# Side-chain swaps in a nanobody against a TfoX-like protein

The target is a TfoX-like protein from Pseudonocardiaceae, and the sequence used here may be a single domain of it. Its binding site combines helices with neighbouring loops and the end of the chain, and presents both nonpolar and charged side chains.

Target sequence: MTDTDVLDGLVTQLGSFGVRTSRLFGEPALKDVEGKTFACLHGGALACRLGQGTQAHTEAMAMGDTHLFDPSGKGRPMPDWVSLPEAHSARWAEFASAAMSVPH

The binder is a 116-residue nanobody whose three binding loops are CDR1, CDR2 and CDR3.

Starting sequence: QLQLVESGGGLVQAGGSMRLSCAASGTISNRPMGWHRQAPGKQRELVAKIFVDYTKYDDSVKGRFTISRDNTKNTVYLQMNSLKVEDTAVYYCAAWTPRTVTWGYWGQGTQVTVSS

A model of the two together, with the target as the first chain:
């Protein structure tokens, strides 16, 4: 199963509300109907733009082995984004759906 | 707890038009919304959905029905034109819930009856 297949499955699970696959930092990503990227596959994990201070962000950070998304790996994490490892893939649709609904 | 209240249903002759309204008790601007319908003895089916500027329609209503929203009034509309007897159903407004990844909030429904 390719990264594209994973993201296509998420688009279906999210109800196909104009979400499209795209690229972020060269990695497979999802963008919403307004063209804003809200999820990205990076290093086998799904990073979701959950928004600092939201319930979803707080919940995701409390799960084991999650961290703020640091796409460069150089200690410059993106505060609004939480990286969810494959071990949490059963919840990827839930957090991608939450990210899709976060205001811009 | 989001509450949804439909209005605007009633009796209309085939070929006629009707506009349904769905008033939400809270903000809907970044929430997927939809209209579903259920005819007697049939399963509830999605008629139209809207998220931001994205809309999608069941093939049976394309070109006849238009979903729209007014974010300042927290209201979603369904304009129904060229109505057919087959459109007779209870129409429900629904709101998407991200946590459950499904339509989690539903109105009580409004009856639309199309007479020939």
């Amino acid at each position: 199963m390719t990264d594209t297949d994973v993201l296509d499955g998420l688009v279906t699970q999210l109800g196909s509300f104009g979400v499209r696959t795209s690229r972020l930092f060269g990695e497979p990503a999802l963008k919403d109907v307004e063209g804003k990227t809200f999820a990205c596959l990076h290093g086998g994990a799904l990073a979701c733009r959950l928004g600092q201070g939201t319930q979803a962000h707080t919940e995701a950070m409390a799960m084991g082995d999650t961290h703020l998304f640091d796409p460069s790996g150089k200690g410059r994490p993106m505060p609004d984004w939480v990286s969810l490892p494959e071990a949490h893939s059963a919840r990827w649709a839930e957090f991608a759906s939450a990210a899709m609904s976060v205001p811009h | 707890q989001l509450q949804l209240v439909e209005s605007g249903g009633g009796l209309v002759q085939a070929g006629g038009s009707m506009r349904l309204s769905c008033a939400a008790s809270g903000t809907i601007s970044n929430r997927p919304m939809g209209w579903h319908r259920q005819a007697p003895g049939k399963q509830r089916e999605l008629v139209a959905k809207i998220f931001v500027d994205y809309t999608k329609y069941d093939d049976s209503v394309k070109g006849r029905f238009t979903i729209s929203r007014d974010n300042t009034k927290n209201t979603v509309y369904l304009q129904m034109n060229s109505l057919k007897v087959e459109d007779t159903a209870v129409y429900y407004c629904a709101a998407w819930t991200p946590r459950t990844v499904t339509w989690g909030y539903w109105g009580q429904g409004t009856q639309v009856t199309v007479s020939s």

Residues are numbered sequentially along each chain, without an antibody numbering scheme. Every structure and outcome described here is computed, and none is measured. Each round makes one swap in the baseline, meaning the best design so far.

## Round 1: F51->M

F51->M, in CDR2, is predicted to leave the binder's hold on the target far looser than the baseline's. The phenylalanine ring rests against target F17, V33 and M100, a nonpolar cluster. The methionine variant cannot be placed reliably, so its contacts are unknown, but a flexible chain is probably a poor substitute for a flat ring here. F51 stays.

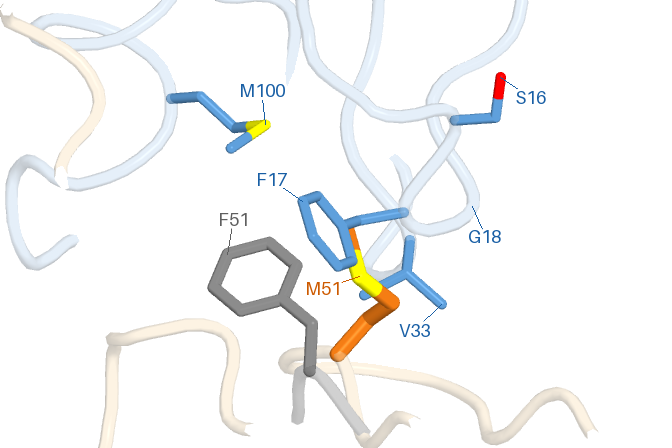
F51->M laid onto the baseline's pose, with the old side chain gray, the new one orange, and target residues including F17, V33 and M100 blue. In every panel, a dashed line is a polar contact in that particular model; the description keeps to bonds found in a majority of the models.

## Round 2: R99->N

With R99->N in CDR3, the modelled complex is looser than the baseline's. The arginine forms a salt bridge with target E59, although it also lies near the like charge of target R91. No dependable pose emerges with asparagine. Being short and neutral, it presumably gives up more in attraction than it saves in repulsion, and the swap is dropped.

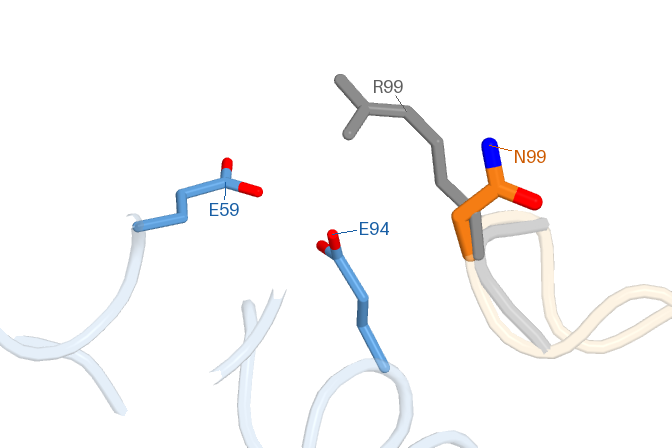
R99->N, shown with target E59 and E94.

## Round 3: N30->T

Following N30->T in CDR1, the target is expected to be bound about as well as by the baseline. Both side chains lie against target P103, and threonine adds a hydrogen bond to the backbone of target S101. An added hydrogen bond need not pay, since it may only replace one made to water. The baseline keeps N30.

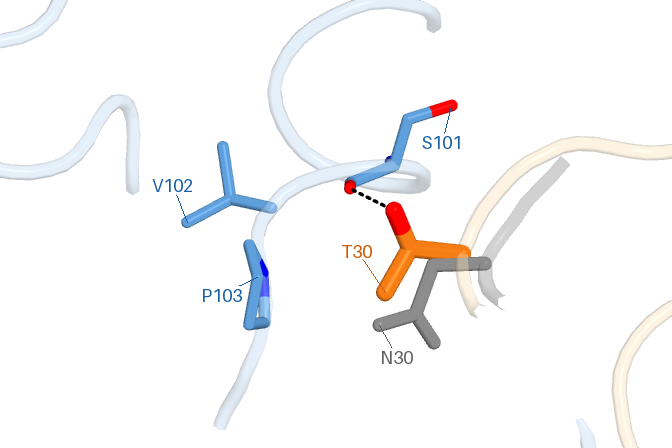
N30->T beside target S101, V102 and P103.

## Round 4: P32->F

For P32->F in CDR1, predicted affinity declines steeply from the baseline. The proline sits against target F17, whereas the variant's position on the target is uncertain. Proline is compact and restricts the backbone, so phenylalanine may crowd the interface, change the loop's shape, or both. P32 is retained.

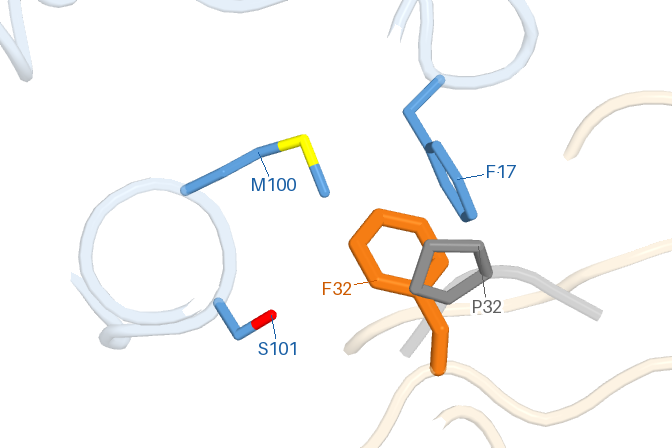
P32->F with target F17, M100 and S101.

## Round 5: W96->H

Should W96->H be made in CDR3, recognition of the target is predicted to deteriorate sharply. The tryptophan does two jobs, covering target L14 and F17 while hydrogen bonding to target S97. The variant has no trustworthy pose. Histidine can also form hydrogen bonds, but its smaller, more polar ring probably cannot span the same surface. The baseline stands.

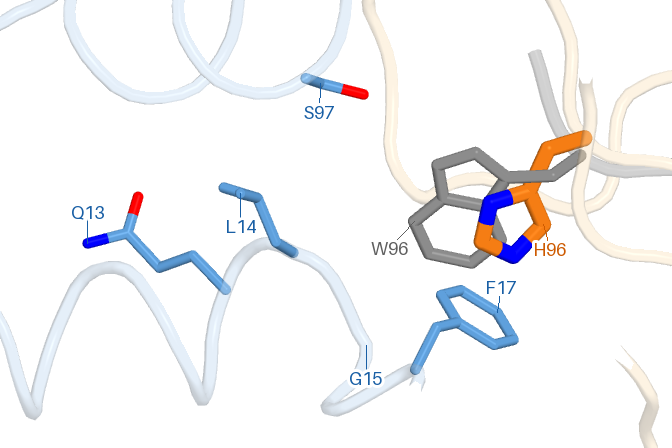
W96->H laid onto the baseline's pose, near target L14, F17 and S97.

## Round 6: V101->D

The V101->D variant, altered in CDR3, is expected to bind far less avidly than the baseline. The valine nestles against A93 and E94 on a target helix. Where aspartate would sit is unresolved, but it plausibly brings a negative charge close to target E94, in a spot suited to a compact nonpolar group. The binder keeps V101.

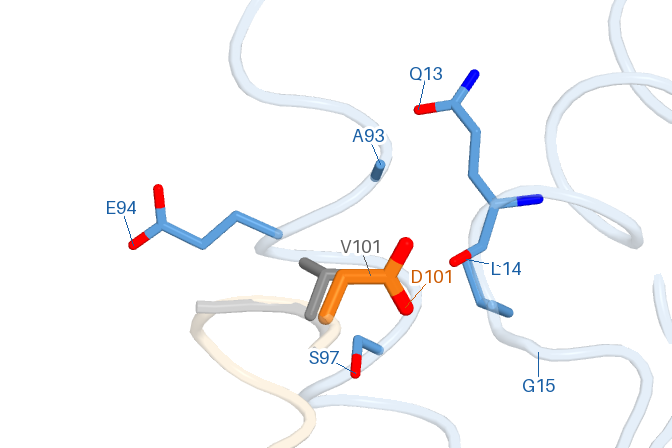
V101->D laid onto the baseline's pose, near target L14, A93 and E94.

## Round 7: W96->Y

W96->Y leaves the binder's computed hold looser than the baseline's. The variant cannot be positioned with confidence, so it is unclear whether tyrosine preserves any of tryptophan's contacts with target L14, F17 and S97. Together with histidine, it suggests that a single ring with a polar group falls short of the larger indole. W96 remains.

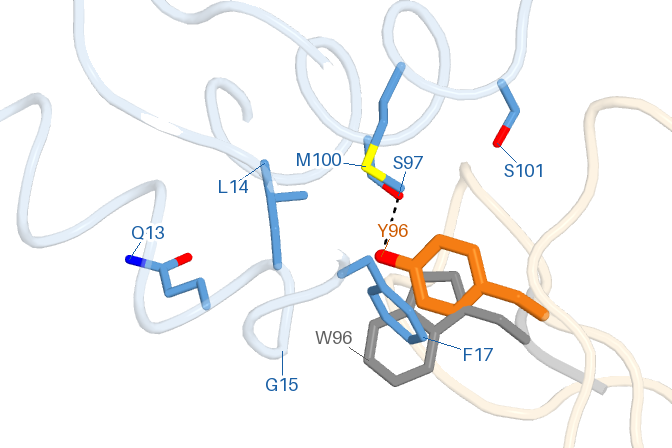
W96->Y among target residues including L14, F17 and S97.

## Round 8: Y54->M

The complex bearing Y54->M, in CDR2, is predicted to be looser than the baseline's. The tyrosine lies across target F17, G18 and V33 and hydrogen bonds to the backbone of target S16. Methionine offers neither ring nor hydroxyl, which may explain the loss, though there is no reliable pose to check. The swap is set aside.

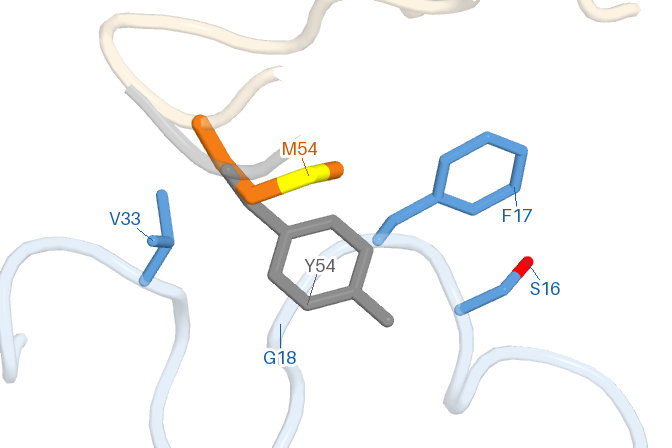
Y54->M with target S16, F17, G18 and V33.

## Round 9: N30->R

Following N30->R, the target is predicted to be bound far better than by the baseline. Asparagine touches only target P103. Arginine keeps that contact, forms salt bridges with target D32 and E34, and donates a hydrogen bond to the backbone of target M100. It also rests on target S101, to which its own backbone hydrogen bonds.

Length and positive charge together probably explain the gain, since arginine reaches an acidic loop that neither asparagine nor threonine engages. This variant becomes the baseline.

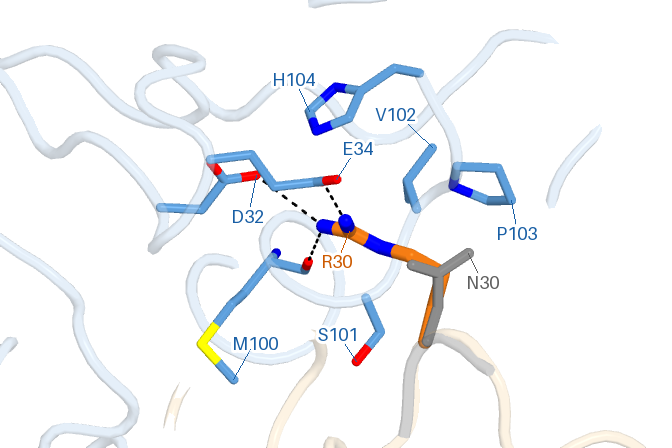
N30->R with target D32, E34 and the stretch from M100 to H104.

## Round 10: F51->Y

With F51->Y, computed affinity improves over the new baseline. Tyrosine preserves the ring's contacts with target F17, V33 and M100 and adds a hydrogen bond to the backbone of target M100. The benefit seems to come from gaining a polar anchor while keeping the aromatic face that methionine lacks. Y51 is carried forward alongside R30.

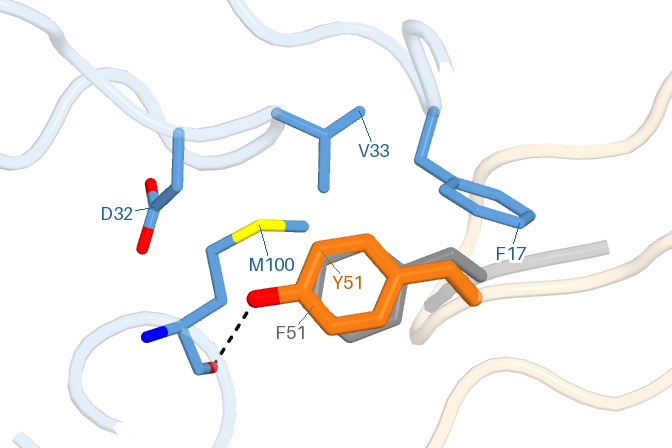
F51->Y beside target F17, D32, V33 and M100.

## Round 11: R99->Y

Should R99->Y be made, recognition is expected to deteriorate greatly. In this baseline the arginine forms salt bridges with both E59 and E94 of the target. Tyrosine instead leans on target A56 and F95 and hydrogen bonds to target E59 and the A56 backbone.

Elsewhere, binder W96 loses its hydrogen bond to target S97, and binder P98 leaves target S97 and A98. The new contacts apparently cannot repay the lost charge pairing and the disturbed loop, so R99 stays.

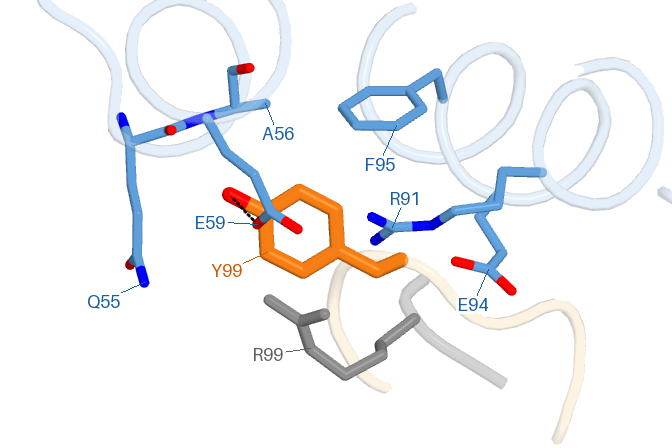
R99->Y among target residues including A56, E59, E94 and F95.

## Round 12: P98->L

The P98->L variant, changed in CDR3, is predicted to bind less avidly than the baseline. Proline fits against target S97 and A98, while leucine meets target S97 and S101. Binder W96 also loses its contact with target L14 and its hydrogen bond to target S97. Proline may therefore help hold the loop in a shape that seats the tryptophan, and it is kept.

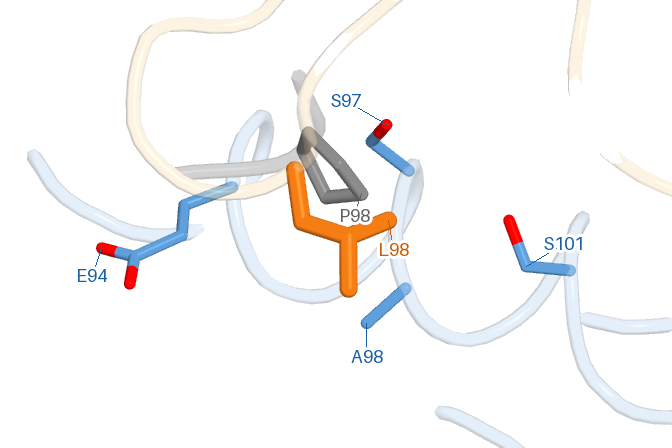
P98->L with target E94, S97, A98 and S101.

## Round 13: V101->I

V101->I leaves the modelled hold far looser than the baseline's. Here valine touches target L14, A93 and E94, and isoleucine retains A93 and E94 alone. The backbone of binder P98 gains a hydrogen bond to target S97, but that proline parts from target A98, and binder W96 loses target L14 and its bond to target S97. One extra methylene seems enough to unseat CDR3, and the swap is not kept.

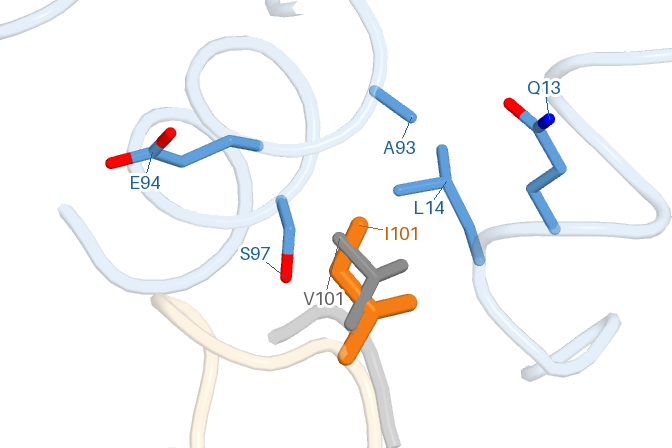
V101->I near target Q13, L14, A93, E94 and S97.

## Round 14: W103->F

With W103->F in CDR3, the predicted complex is tighter than the baseline's. Tryptophan presses against target F17, whereas phenylalanine only grazes it, so the direct contacts do not explain the gain. A smaller ring might give neighbouring side chains room to settle. F103 joins R30 and Y51 in the baseline.

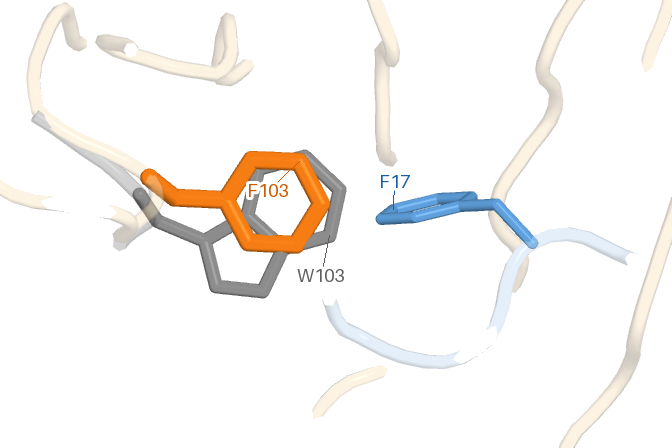
W103->F, shown with target F17.

## Round 15: V101->I

Following V101->I, now in the binder carrying F103, the target is expected to be bound worse than by the baseline. Valine contacts target Q13 and L14 as well as A93 and E94, while isoleucine again keeps only the latter pair. A loss in both backgrounds supports the inference that this spot fits valine closely. The baseline is unchanged.

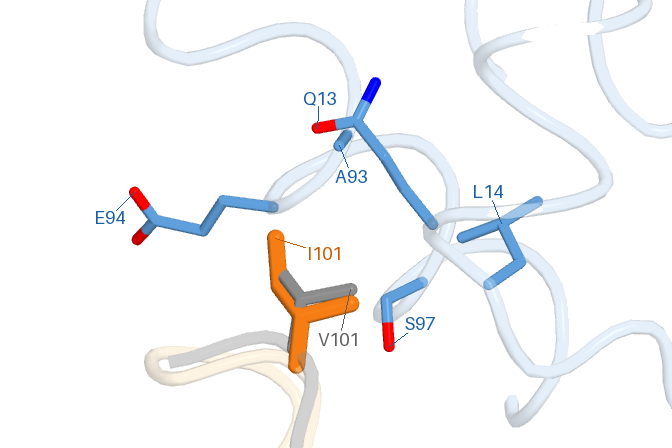
V101->I in the F103 binder, with target Q13, L14, A93 and E94.

## Round 16: V52->L

For V52->L in CDR2, predicted affinity shows no real departure from the baseline. Either side chain lies against target V33 and E34. Binder Y51 gains contact with target D32, while binder R30 loses its hydrogen bond to the backbone of target M100. These shifts may offset each other, and V52 stays.

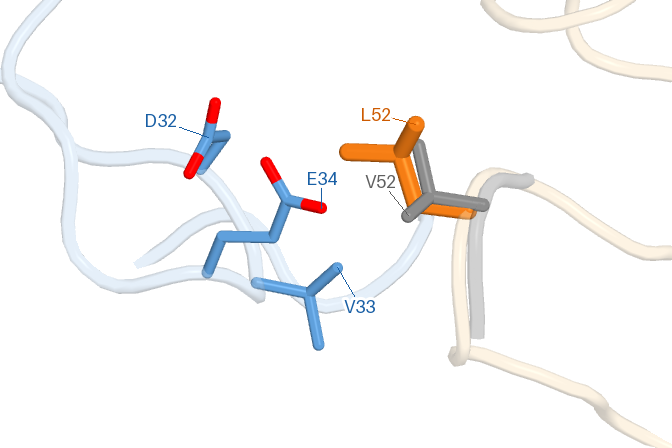
V52->L beside target D32, V33 and E34.

## Round 17: Y51->N

Should Y51->N be made, computed recognition deteriorates severely. Asparagine still touches target F17 and hydrogen bonds to its backbone, but gives up tyrosine's contacts with target V33 and M100. Binder R30 also loses hydrogen bonds to target S101 and H104. As with methionine, the missing ring is the likely cause, and it may support the arginine too. Y51 is retained.

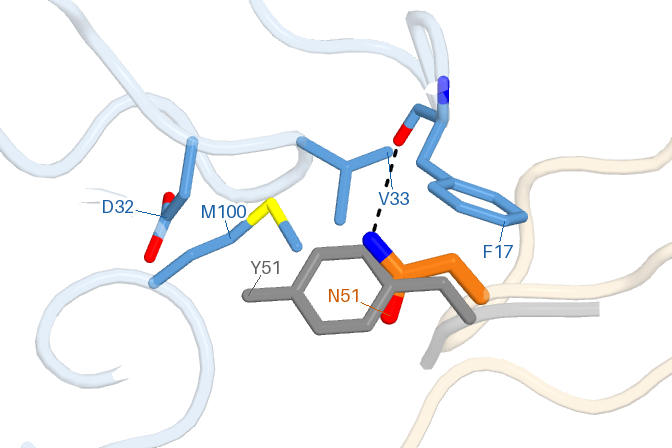
Y51->N with target F17, D32, V33 and M100.

## Round 18: V52->I

The V52->I variant is expected to bind about as well as the baseline. Isoleucine keeps valine's contacts with target V33 and E34. As with leucine, binder Y51 picks up target D32 and binder R30 loses its bond to the backbone of target M100. This position appears to accept a slightly larger aliphatic group without benefit, so valine remains.

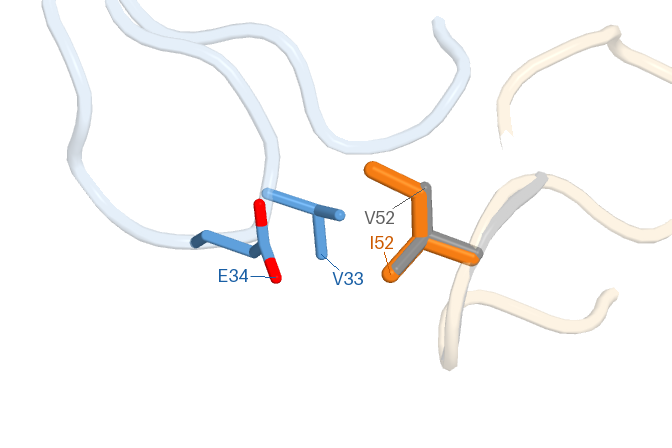
V52->I beside target V33 and E34.

## The design with N30->R/F51->Y/W103->F

The best design of the series carries N30->R/F51->Y/W103->F. It is predicted to bind far better than the starting nanobody, and its interface is modelled with confidence.

Final sequence: QLQLVESGGGLVQAGGSMRLSCAASGTISRRPMGWHRQAPGKQRELVAKIYVDYTKYDDSVKGRFTISRDNTKNTVYLQMNSLKVEDTAVYYCAAWTPRTVTFGYWGQGTQVTVSS

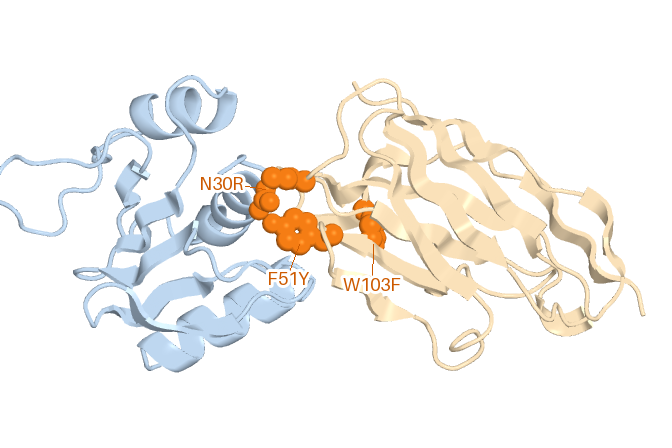
The whole final complex, with the target pale blue, the binder pale orange and the side chains of N30->R/F51->Y/W103->F as orange spheres.

## What this target wants from a binder

The predictions favor a largely nonpolar centre built around target F17, which binder P32, K49, Y51, Y54 and W96 all touch. Binder position 51 calls for an aromatic ring, preferably tyrosine, which also bonds to the backbone of target M100. Tryptophan is preferred at 96, tyrosine at 54 and proline at 32. At binder position 103, phenylalanine ranks above tryptophan despite making little contact.

Around this centre, the predictions favor long, positively charged side chains: binder R30 for target D32 and E34, and binder R99 for target E59 and E94. CDR3 fares best with proline at 98 and valine at 101, while CDR2 position 52 accepts valine, leucine or isoleucine about equally.

The changes to avoid in the binder are removing the ring at 51 or 54, shrinking it at 96, removing the charge at 99, replacing the prolines at 32 or 98 with bulkier residues, and putting an acid or extra bulk at 101. A swap is best judged across the whole interface, since a new contact can come at the expense of those its neighbours already make.